A phenylalanine at the end of a helix, with a methionine on one side and an acidic loop on the other, was the landmark of this site on an HPt domain-containing protein from Aliivibrio. The binder was a nanobody, numbered sequentially along its chain. Nothing was measured: all structures and effects on binding were computed predictions.

Target sequence: MINISILEEMFDGDKDILRQLFELYLEEHSTLSDTINEQYKNNKLPELFRTFHTLYGALSNLCEEDILPLIKAIEANAKNHETPPQHSIDSVIAELAKIKQQMTDYLND

Starting nanobody: QLQLVESGGGLVQAGGSMRLSCAASRNIKLMAMGWHRQAPGKQRELVAKIEGDSTYYADSVKGRFTISRDNTKNTVYLQMNSLKVEDTAVYYCAAAFPGLRKAYWGQGTQVTVSS

A model of the two together, with the target as the first chain:
């Protein structure tokens, strides 16, 4: 989950820039789960590394609190040419859906 | 929309110093901020970047240039010391959210270093 209260505090209550951030994230990552599943099923470890490296940066910046260590572990597996566990991939995909819902709810409020 | 406006460029003698400023129209606390430059006939190159407390410098400017930011003023600075003729370029301010592809660019400011 991302911490929206901390994000609002960091932006000094500037909701417009936070809405822009969420809109851009949703636009750029609209197919992220499909991309991860395709890369994983086809064992595209260099691509999976790059996807998770970018994702770590994005979620760190969004004050994500739950899965950053798991994302880092998957990134490290892929960098070392090791297939990550399926349950780790499934957990990330589930959390990405929750984060997407948080952003969608914020934009609709 | 996030807008970036550079200032502080101009003519300076080799060995001199100059400070560039980049004013942002919105809060930049969560953004990676950077300076790029483009010399005549060359491709645009990253000169310096700041993200949180982390900084990066191109080898050609290490020890001579310093990037800094003032988040209360939504402003990024590039302090350029010991300037060389080779530093002559248009300097661009850039911003991006980490992990996202969208970049925001200023219009650029000319820096000319004369011998």

That phenylalanine, Phe11, met Asn27 and Leu30 of the binder's CDR1. In the same loop, Lys29 and Leu30 touched target Met10, and Arg26 reached Asp16 and Ile17. From CDR3, Phe97 lay against target Ile17 and Leu21, Pro98 against Asn61, and residues 99 to 102 along the helix bearing Leu24, Tyr25, Glu28 and His29.

The first candidate, Arg101Ile in CDR3, decreased predicted affinity. The arginine had rested on target Glu28 and hydrogen-bonded to it through the backbone. The variant could not be placed reliably, leaving the cause unclear.

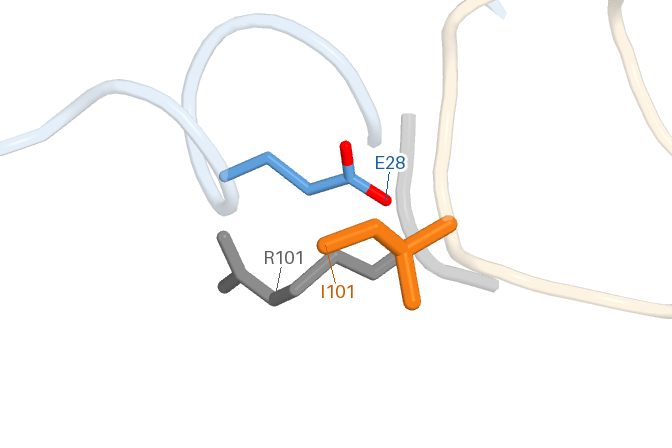
Arg101Ile beside target Glu28, with the old side chain gray, the new one orange and target residues blue. Each close-up shows one of several predicted models, with close polar atoms joined by dashes; the text follows the consensus of the predictions, so the two can differ.

Leu30Ile, Pro98Ala and Arg101Lys together were expected to hurt badly. The original residues had touched target Met10 and Phe11, Asn61, and Glu28, respectively. No dependable pose emerged, and no single substitution could be blamed.

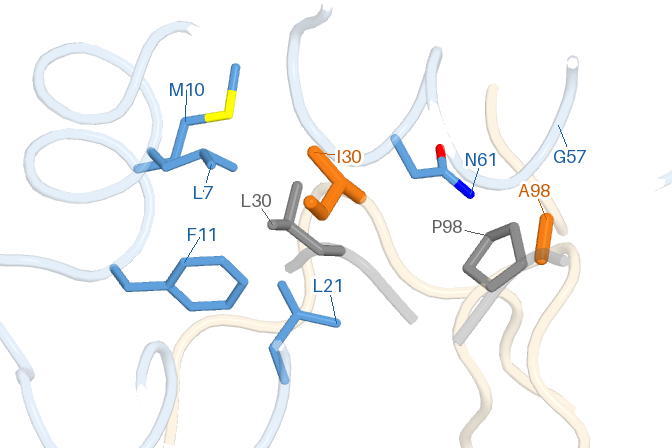
Leu30Ile and Pro98Ala near target Met10, Phe11 and Asn61.

Pro98Leu, in CDR3, lowered predicted affinity. Leucine stayed against target Asn61 and added a backbone hydrogen bond to it, while binder Leu2 reached Gln20 and Phe97 reached Phe11. Binder Lys29, however, lost its bond to the Met10 backbone. That loss, or the loss of proline's rigidity, may have outweighed the gains.

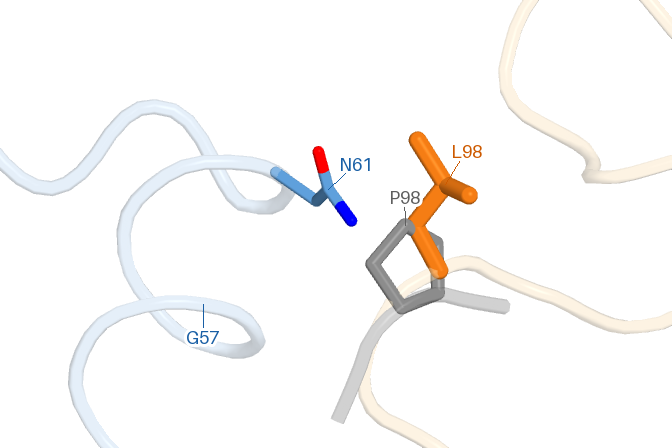
Pro98Leu beside target Gly57 and Asn61.

With Asn27Phe in CDR1, predicted affinity fell sharply. Asparagine had sat against target Phe11, and the variant had no convincing placement. Perhaps the position could not comfortably hold a ring.

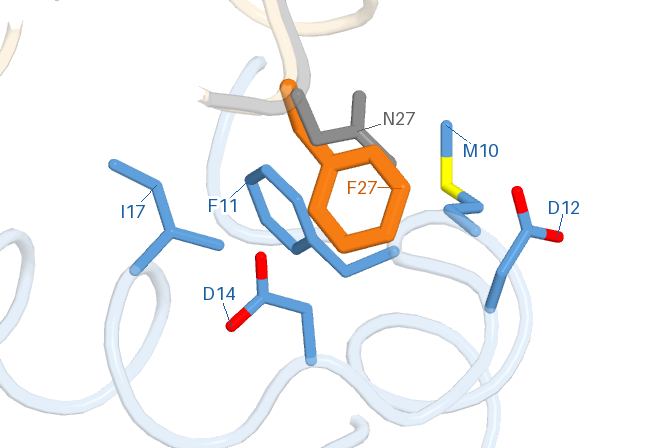
Asn27Phe, laid onto the earlier pose, near target Phe11, Asp12 and Asp14.

Arg26Asp, in CDR1, increased predicted affinity and became the best design so far. It gave up the salt bridge to target Asp16 and the contact with Ile17, and put a negative charge near Asp14, so the local chemistry did not explain the gain. The benefit may have come from further along the loop, where Lys29 now leaned on target Met10 and Leu30 on Asn61.

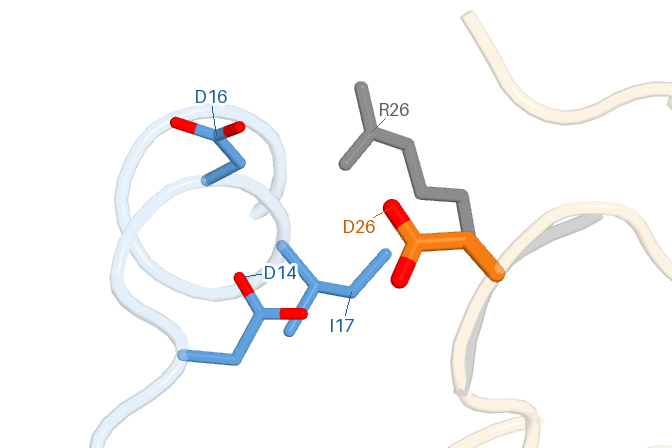
Arg26Asp facing target Asp14, Asp16 and Ile17.

On this new background, Arg101Ile was expected to hurt and was dropped. Isoleucine preserved both the backbone bond and the packing with target Glu28. The visible cost was distant, as binder Lys29 stopped leaning on Met10.

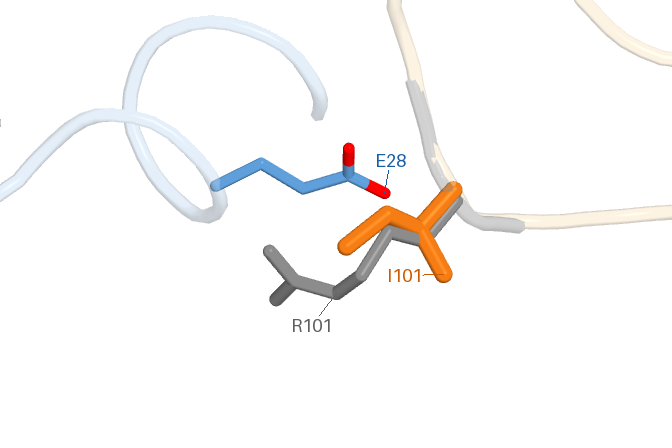
Arg101Ile next to target Glu28.

The next candidate combined Asp26Asn, Lys29Arg and Met31Phe in CDR1; predicted affinity rose, and all three were kept. Asn26 replaced the like-charge pairing with hydrogen bonds to target Asp14 and Asp16, and touched Ile17. Where methionine had made no lasting contact, Phe31 settled against the hydrophobic Phe11, Ile17 and Leu21. Arg29 only grazed Met10 and Asp12, without lysine's bond to the Met10 backbone.

Elsewhere, binder Asn27 gained hydrogen bonds to Asp12 and the Phe11 backbone, and Leu2 to Gln20, while Leu30 left Asn61 and Leu100 left Glu28. Asn26 and Phe31 were both plausible contributors, but neither was introduced alone.

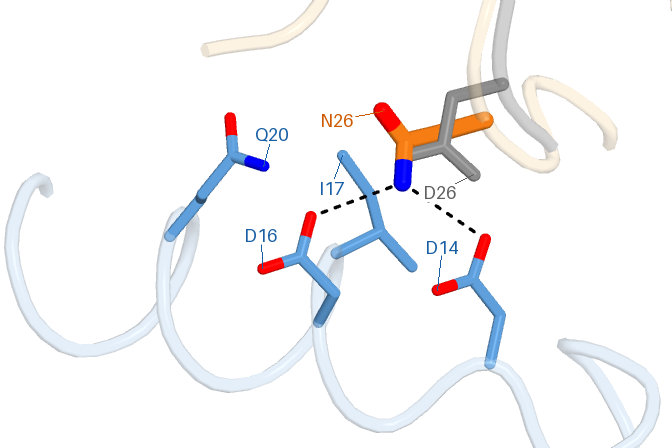
Asp26Asn among target Asp14, Asp16, Ile17 and Gln20.

Leu30Asn brought a large decrease in predicted affinity. Leucine had covered target Met10 and Phe11, and a polar amide probably suited that greasy surface poorly, although the variant's pose was too uncertain to tell.

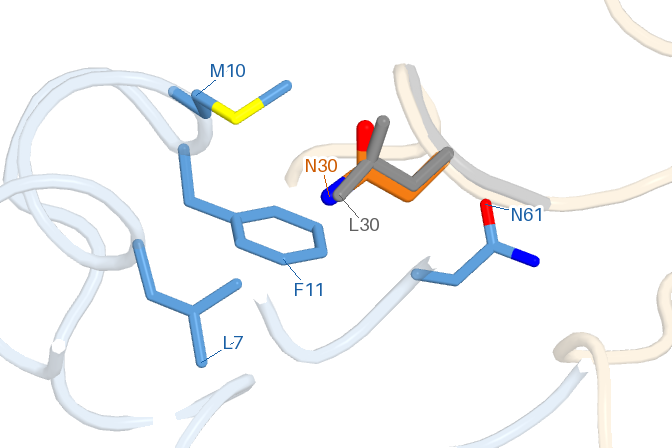
Leu30Asn, overlaid on the earlier pose, near target Met10, Phe11 and Asn61.

In CDR3, Lys102Tyr was expected to hurt severely. Lysine had lain along target Leu24, its backbone bonded to Glu28. No reliable complex was found for tyrosine, whose rigid ring may not have fitted where a flexible chain did.

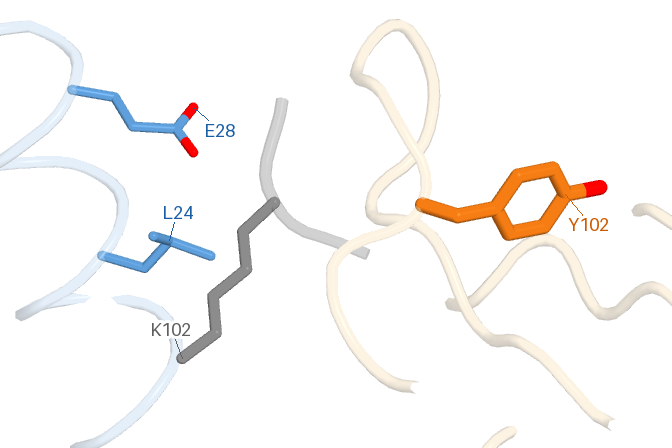
Lys102Tyr, superimposed on the earlier pose, beside target Leu24 and Glu28.

Arg101Ile, now tried with the remodelled CDR1, increased predicted affinity and joined the best design so far. Isoleucine made the same contacts with target Glu28 as arginine, but neighbouring Leu100 regained its packing on that glutamate. The two earlier backgrounds already had this contact, which may be why the same substitution had offered them nothing.

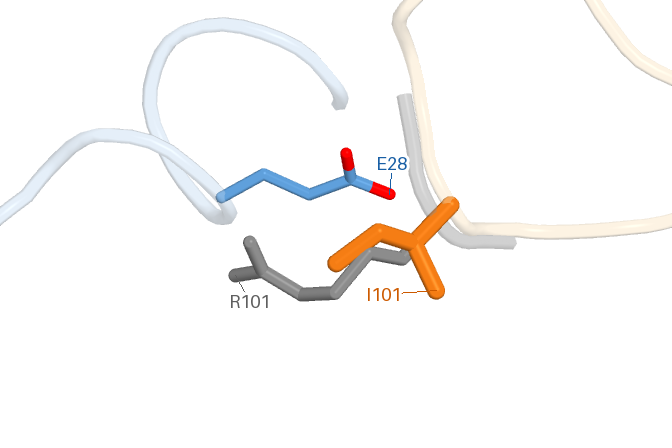
Arg101Ile shown with target Glu28.

Asn27Tyr cut predicted affinity steeply. Tyrosine still touched target Phe11 and Asp14, and both bonded to and rested on Asp12, but the backbone hydrogen bond to Asp14 was gone. Binder Arg29, which by now had a salt bridge to Asp12, traded it for packing on Met10, and Phe31 lost Phe11. The larger ring seemed to unsettle its neighbours.

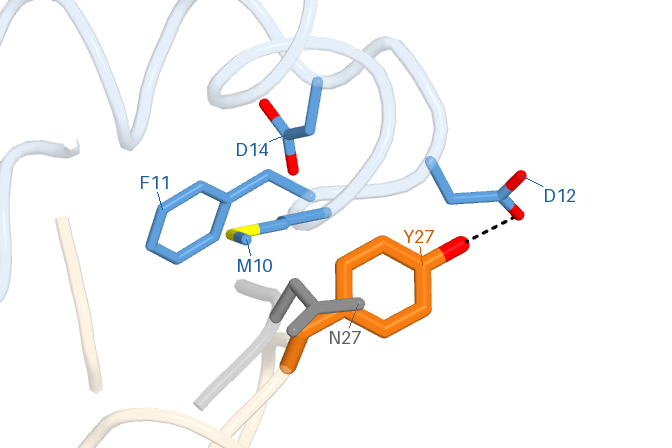
Asn27Tyr among target Met10, Phe11, Asp12 and Asp14.

Restoring the starting residue with Asn26Arg was expected to hurt greatly. Arginine kept the contact with target Ile17 but exchanged hydrogen bonds to Asp14 and Asp16 for a salt bridge to Asp14, and binder Asn27 lost its hold on Asp14. Complementary charge apparently could not replace the network made by the two asparagines.

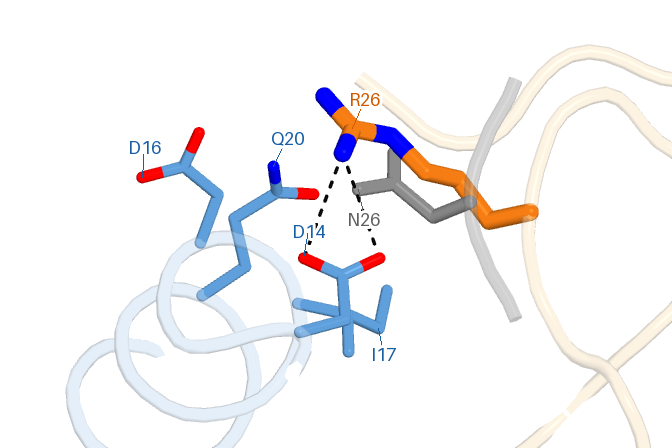
Asn26Arg facing target Asp14, Asp16, Ile17 and Gln20.

A candidate carrying Arg29Phe, Leu30Phe and Ala103Pro showed a large drop in predicted affinity. Phe29 found no stable partner, forfeiting arginine's links to target Asp12 and the Met10 backbone. Phe30 covered Met10 and Phe11 as leucine had, and position 103 made no lasting contact either way. Binder Asn26 also let go of Asp16 and Ile17, and Asn27 of Phe11, suggesting a general loosening of CDR1 that could not be assigned to one substitution.

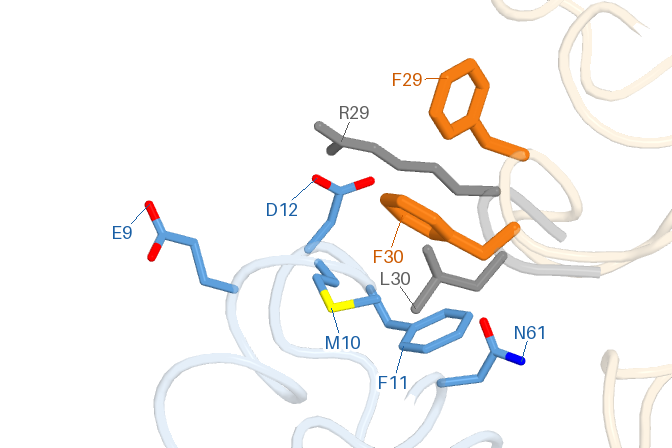
Leu30Phe and Arg29Phe near target Met10, Phe11 and Asp12.

Lys102Pro decreased predicted affinity markedly and left the pose unresolved. Proline has neither a backbone NH to donate to target Glu28 nor a long chain to lay on Leu24, so it probably sacrificed both of lysine's interactions.

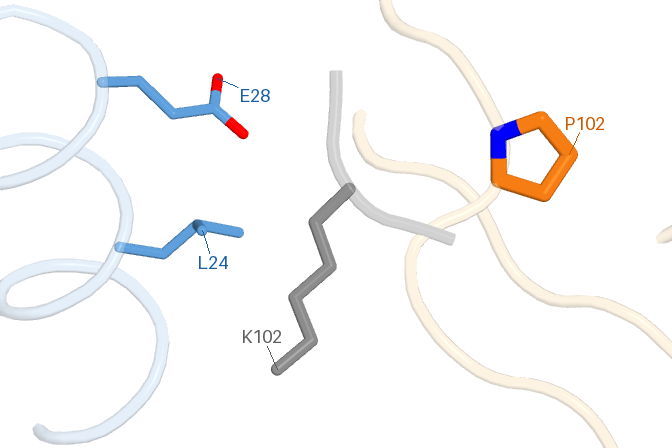
Lys102Pro, laid onto the earlier pose, beside target Leu24 and Glu28.

Together, Asn26Arg, Leu30Met and Ile101Thr were expected to hurt substantially. Arg26 formed salt bridges with target Asp14 and Asp16 but left Ile17, Met30 kept leucine's partners, and Thr101 added a hydrogen bond to Glu28. Binder Asn27 again lost Asp14, as with Asn26Arg alone, so that substitution may have accounted for much of the damage.

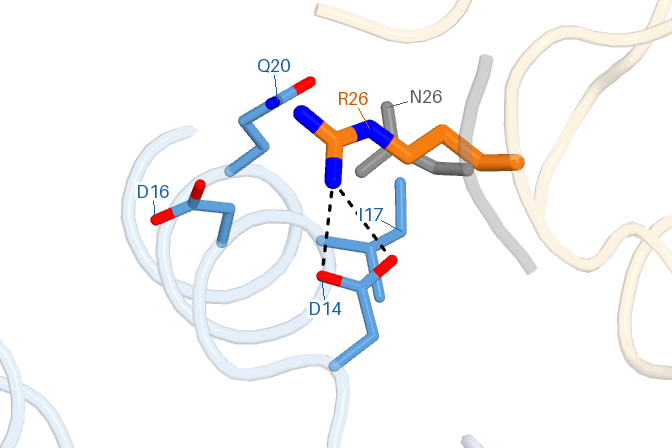
Asn26Arg near target Asp14, Asp16, Ile17 and Gln20.

With Leu30Ile, Phe97Trp and Ile101Arg, predicted affinity decreased greatly. Leu30 had covered target Met10 and Phe11, Phe97 had nestled among Leu21, Asn61 and Leu62, and Ile101 had held Glu28. Branching at 30 or bulk at 97 might have spoiled the fit, but without a trustworthy pose the three effects could not be separated.

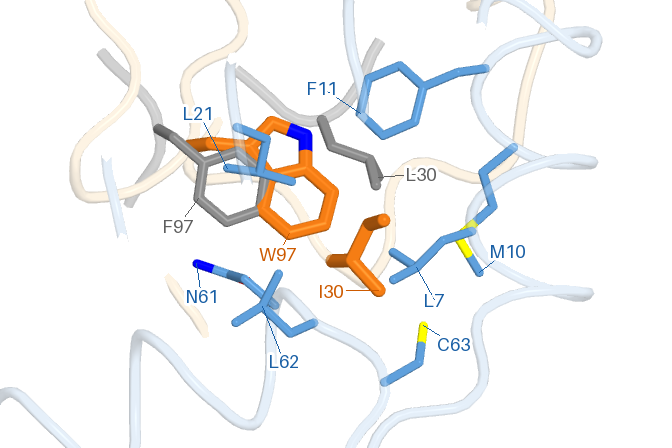
Phe97Trp and Leu30Ile among target Met10, Phe11, Leu21, Asn61 and Leu62.

The best design overall carried Arg26Asn, Lys29Arg, Met31Phe and Arg101Ile relative to the start. Its predicted affinity was far higher, and its interface was modelled with confidence.

Final nanobody: QLQLVESGGGLVQAGGSMRLSCAASNNIRLFAMGWHRQAPGKQRELVAKIEGDSTYYADSVKGRFTISRDNTKNTVYLQMNSLKVEDTAVYYCAAAFPGLIKAYWGQGTQVTVSS

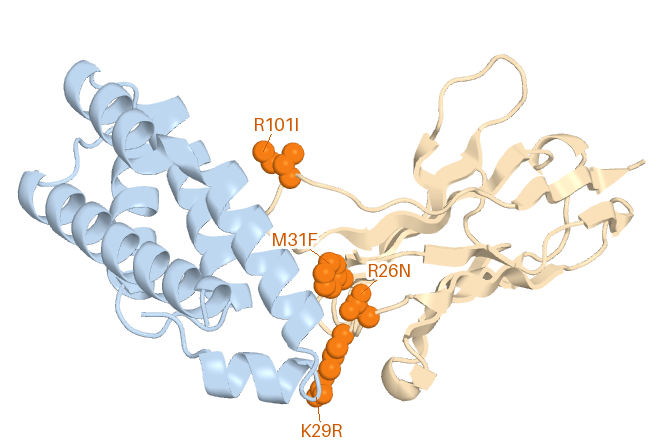
The final complex, with the target pale blue, the binder pale orange and side chains that differ from the start as orange spheres.

The predictions favored a binder with a hydrophobic centre: Leu30 on target Met10 and Phe11, Phe31 on Phe11, Ile17 and Leu21, and Phe97 on Leu21, Asn61 and Leu62. At the acidic edge formed by target Asp12, Asp14 and Asp16, they favored small, neutral hydrogen-bonding residues, Asn26 and Asn27, accompanied by Arg29 pairing with Asp12. In CDR3, the preferred design kept Pro98 by target Asn61 and laid Leu100, Ile101 and Lys102 along the helix carrying Leu24 and Glu28, with backbone bonds to the glutamate. Isoleucine at 101 was expected to help only once CDR1 had been remodelled.

The predictions disfavored aromatic rings at binder position 27, a polar amide at 30, leucine at 98, and tyrosine or proline at 102. They also disfavored arginine at 26, however inviting the nearby aspartates made a positive charge look.